Student: The target is a DUF5615 domain-containing protein from Cyanobacteriota.

Target sequence: MSPVALLYTDEDMSAMVAILLKAQDLDVTTVPEQGTLGKSDREQLEFATSMDRCLLTHNRVDFERLHLEYMDNDNVHSGIIVIPQKTPYEVAQRISVLVKGLTADEIRNQLLYA

Starting minibinder: MSEIEKEILALEAQLRFSEAIYKAAKAAHDAGADANEDDDDNNADYPYELRVPPGNTILILYPPIKRAIFYQEKTIESLKRKIAKLKAQL

Backbone model:
Amino acid sequence: MSPVALLYTDEDMSAMVAILLKAQDLDVTTVPEQGTLGKSDREQLEFATSMDRCLLTHNRVDFERLHLEYMDNDNVHSGIIVIPQKTPYEVAQRISVLVKGLTADEIRNQLLYA
Amino acid sequence: MSEIEKEILALEAQLRFSEAIYKAAKAAHDAGADANEDDDDNNADYPYELRVPPGNTILILYPPIKRAIFYQEKTIESLKRKIAKLKAQL
Repeated sequence: MSPVALLYTDEDMSAMVAILLKAQDLDVTTVPEQGTLGKSDREQLEFATSMDRCLLTHNRVDFERLHLEYMDNDNVHSGIIVIPQKTPYEVAQRISVLVKGLTADEIRNQLLYA
Repeated sequence: MSEIEKEILALEAQLRFSEAIYKAAKAAHDAGADANEDDDDNNADYPYELRVPPGNTILILYPPIKRAIFYQEKTIESLKRKIAKLKAQL
């Protein structure tokens, strides 16, 4: 059985989201925890992928563009989940439901909206 | 099972999921979900929900839905190329 995806939040996501996801038994790390503040969106996706982590972001436009570039060049990433600005509780709940319903293999290379 | 064969199985799971998303999004578009939608790319309202396999996965689509269809077409094409390359190595 394939495991549940590991997660990485970008710097625009509230620290409370990561806390709530961890309380749901999800493995999540953040830009502050990894010391990656200041990386471009591309560098953040590369970093998340190097850790085999699905990237969680509020930044739809930039990550849609990156996803298309990756697919056009047959590159791989460990998944991108875009979610609108909502309360940290709603954000964490939507992410948890989506991620727990899928395997890491199913999320890899996907651009998903929650 | 070899590492190549394991990767092919993983890519096929990704492809099945992408095809389910594509089919659901295409059906919604053909039913008129995008009618008269000309909103900019930063619209934060995501009113359309898809239910796709596996299980009862609920995805939220960003208008216009035809753009989500385009993304899935590109993803499906890339996955098929990756699978074909690996199968040629068997």

All structures here, and all verdicts on whether a mutation helps binding, are computed rather than measured. What does K to N at position 82 of the binder do?

Tutor: It ranks about level with the start, which remains the current lead. The lysine, on helix 2, lies against target D74 and hydrogen-bonds to the backbone of N75. The shorter asparagine only grazes target D74 and V76, so the lysine's contacts seem to add little.

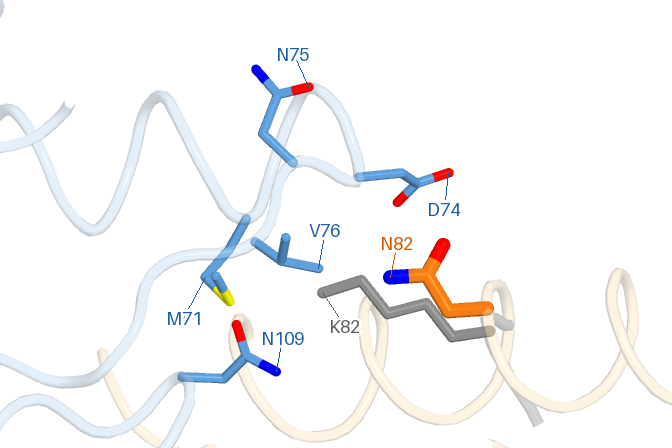
K to N at position 82, with the old side chain gray, the new one orange, and target residues including D74, N75 and V76 blue. Throughout, dashed lines are the polar contacts of just the one model drawn; the text counts only contacts that most of the models share.

Student: What about L to R at position 50?

Tutor: That design ranks worse. Neither residue at this strand 1 position keeps contact with the target, and binder R67 even gains a salt bridge to target E64, so the contacts don't explain the drop. Perhaps the leucine supports the binder's own fold.

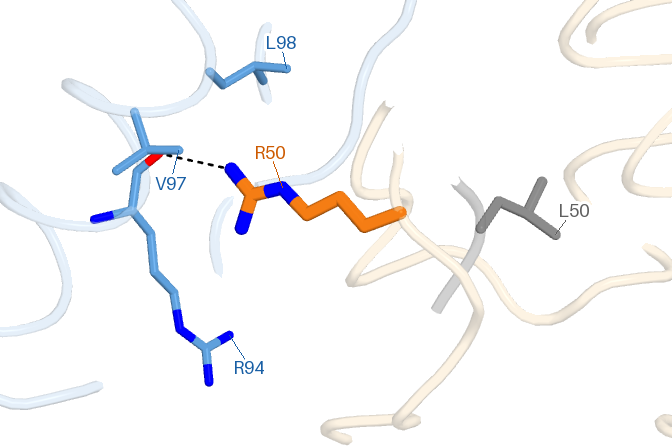
L to R at position 50, with target R94, V97 and L98.

Student: And T to I at position 75?

Tutor: It ranks worse than the current lead. The threonine, on helix 2, hydrogen-bonds to target H67 and rests against M71. Isoleucine keeps target M71 and adds Q110, but has no hydroxyl for the histidine. The extra packing apparently cannot replace that bond.

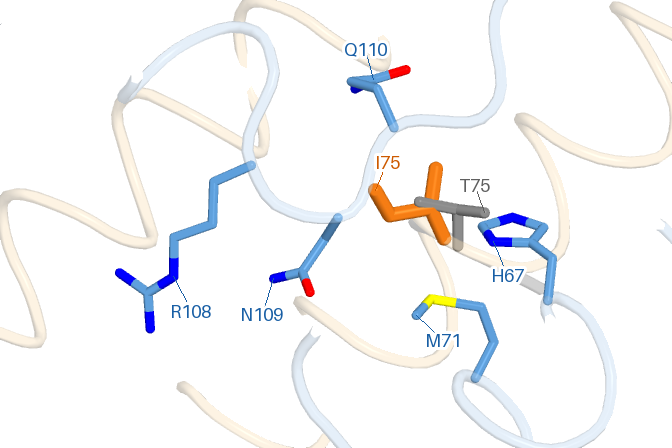
T to I at position 75, with target H67, M71 and Q110.

Student: How does S to M at position 18 fare together with Y to L at position 62?

Tutor: The pair ranks far worse. On helix 1, the serine's hydrogen bond to target Q110 gives way to simple packing, while loop position 62 touches target Y113 with either residue. Binder Q14 also loses its bond to target N109, and binder Y71 its bond to target E64. New contacts with target Q85 and L98 don't seem to compensate. The lost polar bonds are a plausible cause, but neither mutation can be blamed alone.

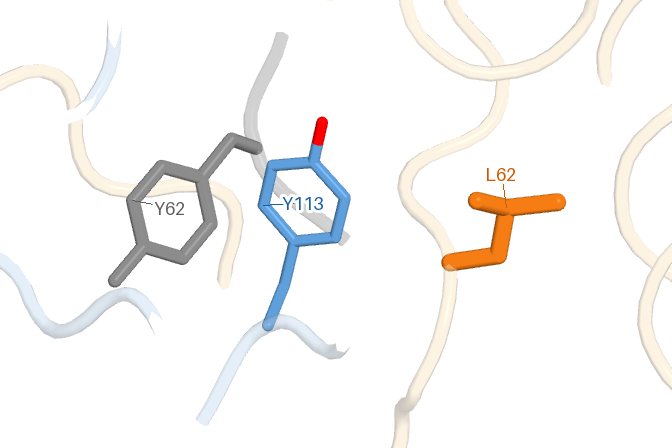
Y to L at position 62, with target Y113 and the old binder overlaid on the new pose.

Student: What happens with Y to R at position 71?

Tutor: The ranking hardly moves, so the tyrosine stays. From helix 2, it hydrogen-bonds to target E64 and packs against E64, L68 and L111. Arginine gives up target L111 but forms a salt bridge with E64 and a hydrogen bond with Y113, which looks like an even trade.

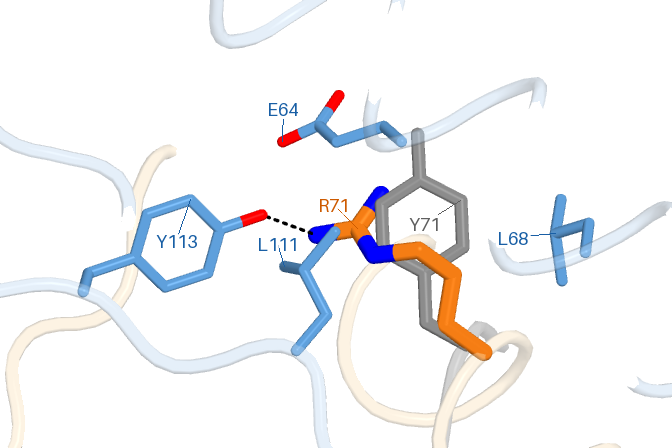
Y to R at position 71, with target E64, L68, L111 and Y113.

Student: And R to A at position 81?

Tutor: This design ranks better and becomes the current lead. The arginine, on helix 2, has a salt bridge to target D74 and a hydrogen bond to the backbone of M71, and alanine loses both. Elsewhere, bonds to target E64 and D74 disappear, while binder D39, L59 and L61 pick up target R60, L102 and L98, respectively. The local contacts don't explain the gain, though the binder may settle differently overall.

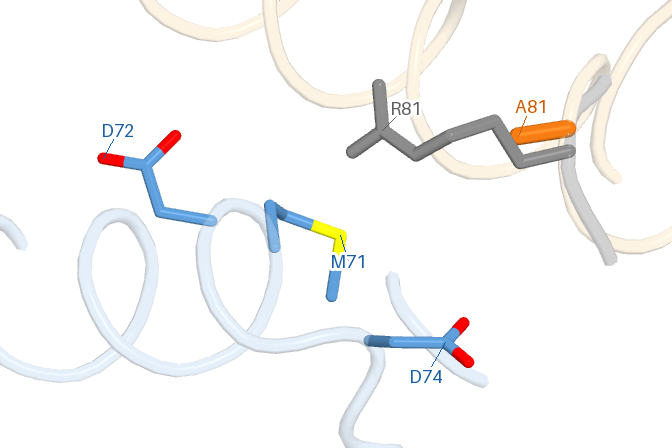
R to A at position 81, with target M71, D72 and D74.

Student: What about L to I at position 61 with Y to Q at position 62?

Tutor: Together they rank worse. Binder L61, on strand 2, sits against target L98. Binder Y62 packs against target R94 and A114 and pairs backbone to backbone with Y113. Both replacements only skim the target, and contacts gained at target Q85 and R94 don't rescue the design. A looser fit is the likely cost, though I can't divide it between the two.

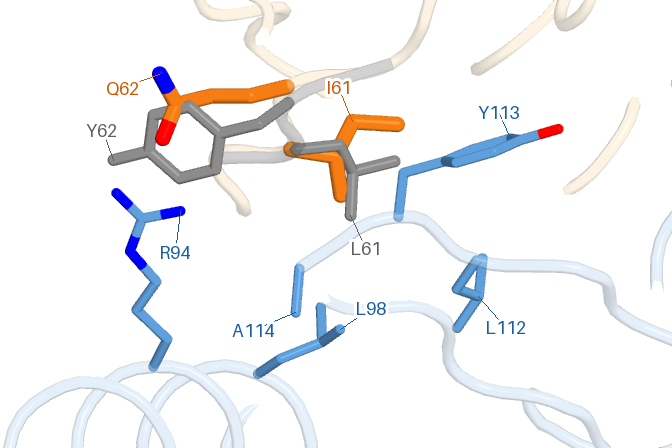
L to I at position 61 and Y to Q at position 62, with target R94, L98, Y113 and A114.

Student: How does Q to L at position 14 do?

Tutor: It ranks far worse. The glutamine, on helix 1, hydrogen-bonds to target N109 and the backbone of D105, lies against E106 and R108, and bonds through its own backbone to Q110. With leucine, the binder cannot be placed reliably, so there are no new contacts to interpret. Leucine has no side-chain amide, which suggests that this polar network anchors the binder.

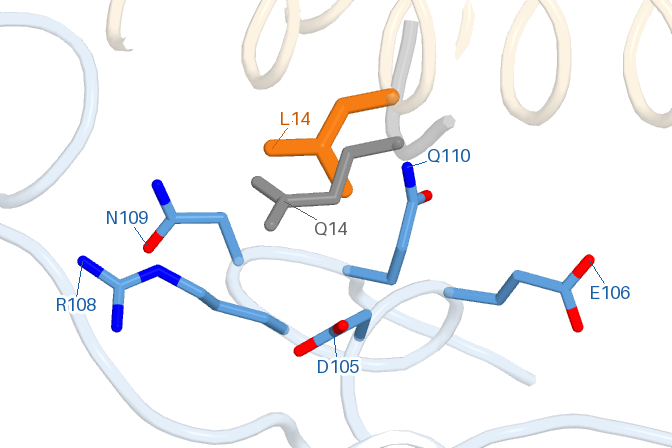
Q to L at position 14, with target D105, E106, R108, N109 and Q110.

Student: And E to D at position 7 with L to P at position 61?

Tutor: That combination ranks far worse than the current lead. The glutamate, on helix 1, forms a salt bridge with target R108, which the shorter aspartate loses. Proline touches target Y113 instead of L98, and nearby binder L59 and Y62 lose target L102 and R94. Proline lacks a backbone NH and may distort the strand, but either mutation could be responsible.

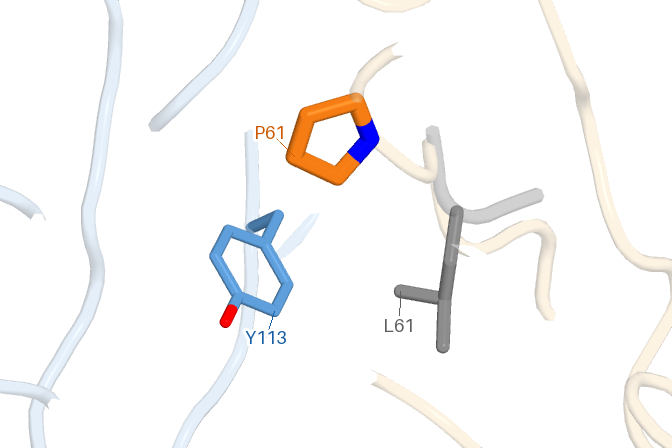
L to P at position 61, with target Y113 and the old binder overlaid on the new pose.

Student: What does F to V at position 17 do?

Tutor: It ranks about the same, and the current lead stands. The phenylalanine, on helix 1, spans target L102, E106, Q110 and L112, while valine reaches only E106 and Q110. The binder's loop contacts also shift, with its N43 gaining several. The large ring seems dispensable, or those shifts offset its loss.

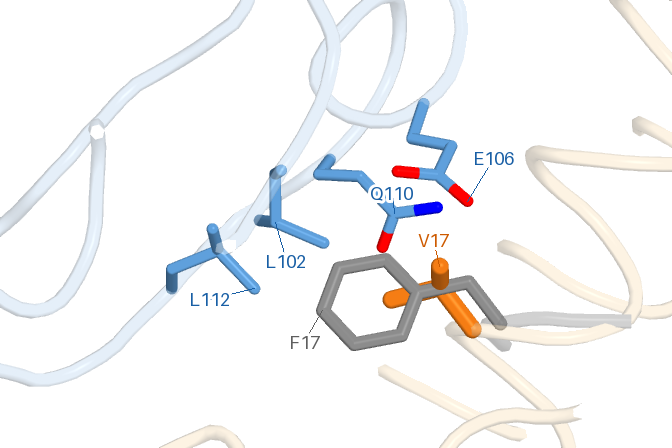
F to V at position 17, with target L102, E106, Q110 and L112.

Student: What about A to R at position 81 with K to R at position 82?

Tutor: The pair ranks better, and both are carried forward. Binder R81 regains its bonds to target M71 and D74. Binder R82 keeps the lysine's bond to the backbone of target N75, and packs against D74 where the lysine has a salt bridge. Farther off, binder I60 pairs with the backbone of target Y113 as other contacts come and go. This design differs from the start only at position 82, so that comparison favors arginine over lysine, although their similar contacts don't show why.

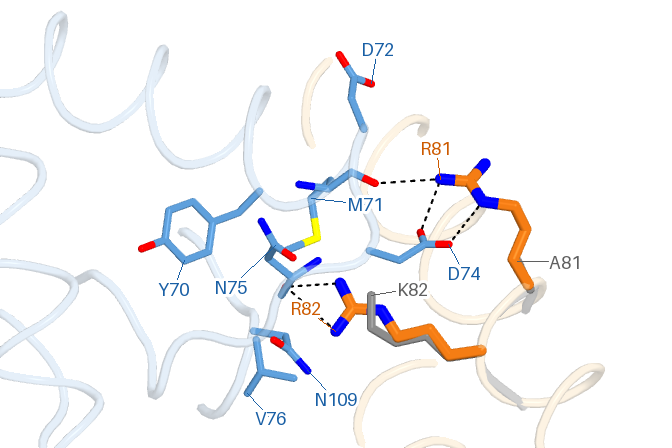
A to R at position 81 and K to R at position 82, with target M71, D74 and N75.

Student: And L to N at position 79?

Tutor: It ranks worse. The leucine only brushes target N109, and asparagine makes no lasting contact. Among other shifts, binder Q14 loses its backbone bond to target Q110. Asparagine suits helices less well than leucine, so it may unsettle helix 2 and disturb the interface indirectly.

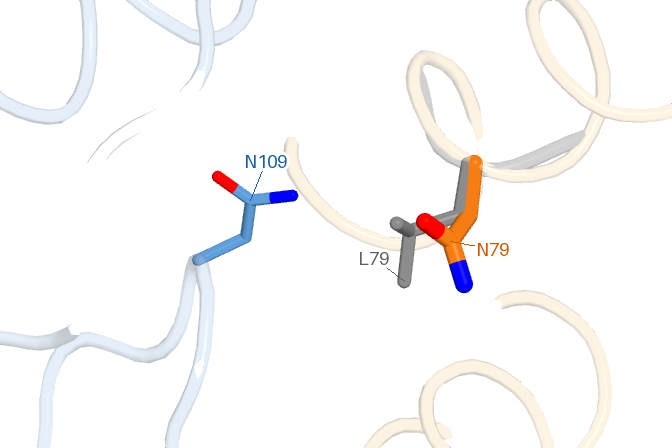
L to N at position 79, with target N109.

Student: How does R to M at position 82 fare?

Tutor: Methionine ranks worse. It lies against target D74 and V76 but lacks the arginine's hydrogen bond to the backbone of N75. That bond is unlikely to be the whole story, since asparagine loses it in the starting design at no cost. A polar residue may simply suit the surroundings of the target's acidic D74 better.

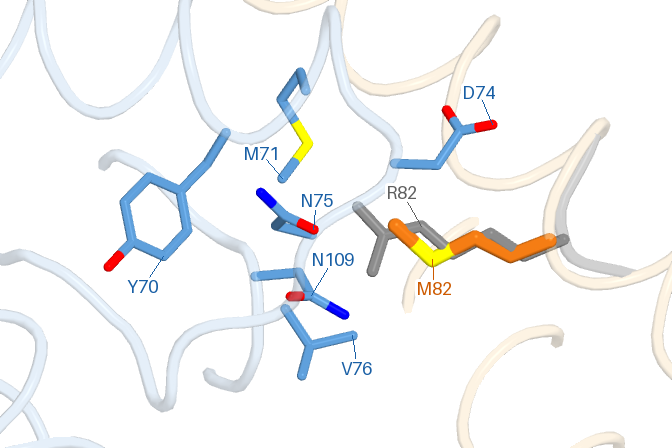
R to M at position 82, with target D74, N75 and V76.

Student: What happens with P to V at position 54?

Tutor: The design ranks better and takes over as the current lead. Both residues touch target L102 from strand 1. Elsewhere, binder D41 and N42 gain hydrogen bonds to target R60, and N42 another to target V61, while binder L59 and I60 lose contacts with target L112, R94 and Y113. Valine suits a strand far better than proline, so the benefit may come through the binder's backbone.

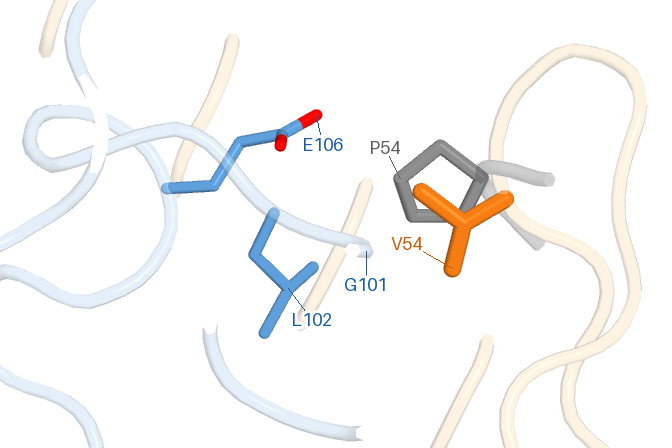
P to V at position 54, with target G101, L102 and E106.

Student: And Q to E at position 72 with K to R at position 74?

Tutor: The ranking is essentially unchanged, so neither is kept. On helix 2, position 72 stays at the fringe of target Q110 and L111, and position 74 rests on target L68 either way. Lysine and arginine both have long aliphatic stems, which probably serve that leucine equally.

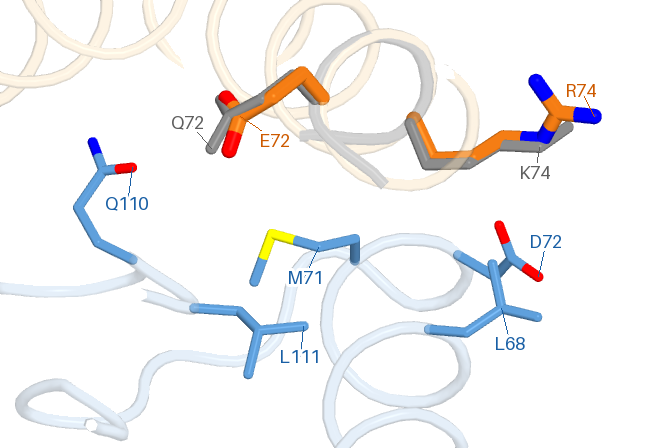
Q to E at position 72 and K to R at position 74, with target L68, Q110 and L111.

Student: What about A to W at position 68?

Tutor: It ranks on a par with the current lead and isn't carried forward. The alanine, on helix 2, scarcely reaches target Y113. Tryptophan packs against target L112 and Y113 and hydrogen-bonds to the backbone of L111. There seems to be room for the ring, but its added contacts bring no predicted gain in binding.

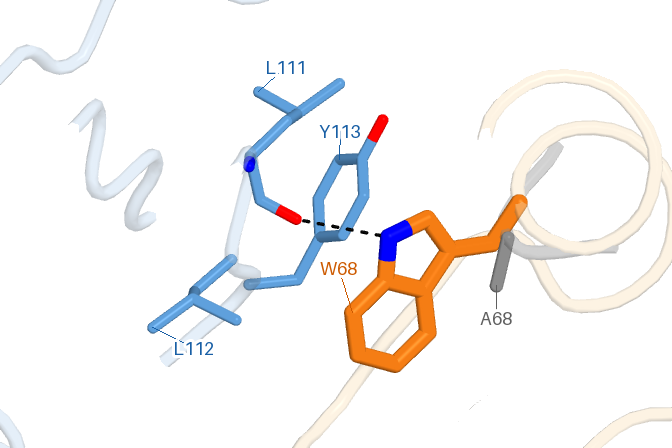
A to W at position 68, with target L111, L112 and Y113.

Student: How does F to Y at position 17 do?

Tutor: It ranks about the same, so phenylalanine stays. Tyrosine keeps target L102 and E106 and adds a hydrogen bond to E106, but loses Q110 and L112. Taken with valine, this suggests a tolerant position.

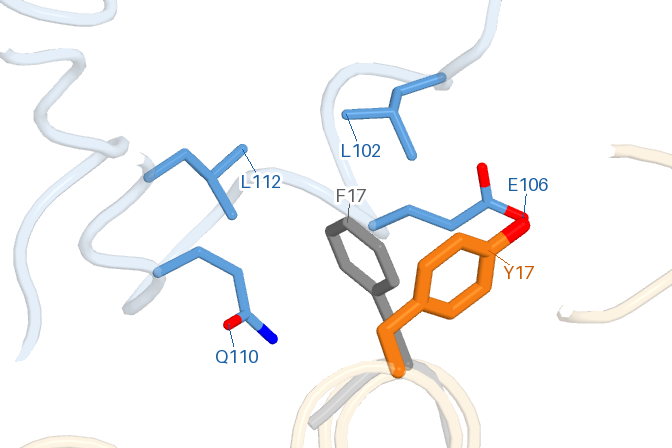
F to Y at position 17, with target L102, E106, Q110 and L112.

Student: Which design is best overall?

Tutor: The current lead, which ranks far better than the start and has a confidently predicted interface. It carries P to V at position 54 and K to R at position 82, with position 81 back at its original arginine.

Its sequence is: MSEIEKEILALEAQLRFSEAIYKAAKAAHDAGADANEDDDDNNADYPYELRVPVGNTILILYPPIKRAIFYQEKTIESLKRRIAKLKAQL

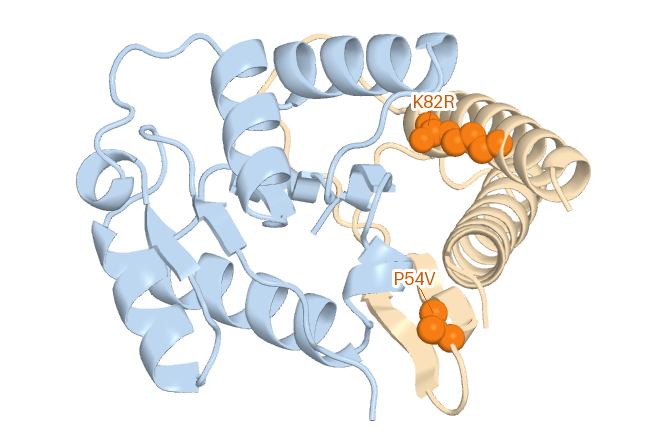
The final complex, with the target pale blue, the binder pale orange, and the side chains that differ from the start as orange spheres.

Student: So what does this target want from a binder?

Tutor: On helix 1, the predictions favor glutamine at position 14, bonding into the target's stretch from D105 to Q110. They also support glutamate at 7 for target R108 and serine at 18 for target Q110, though that evidence comes from paired mutations. Position 17 accepts phenylalanine, tyrosine or valine.

On helix 2, they favor threonine at 75 for target H67, arginine at 82 beside target D74 and N75, and either tyrosine or arginine at 71 for target E64 and L68. Arginine at 81 is in the best design, although alanine ranks better when 82 is lysine. Extra bulk at 68 earns nothing.

In the binder's strands and adjoining loop, they favor valine over proline at 54 and, again from paired mutations, leucine at 61 against target L98 and tyrosine at 62 beside target Y113.

They argue against hydrophobic replacements for the binder's polar residues at 14, 75 and 82, probably against proline in the strands, and against charged or polar replacements for its leucines at 50 and 79, which seem to matter despite having little or no contact with the target.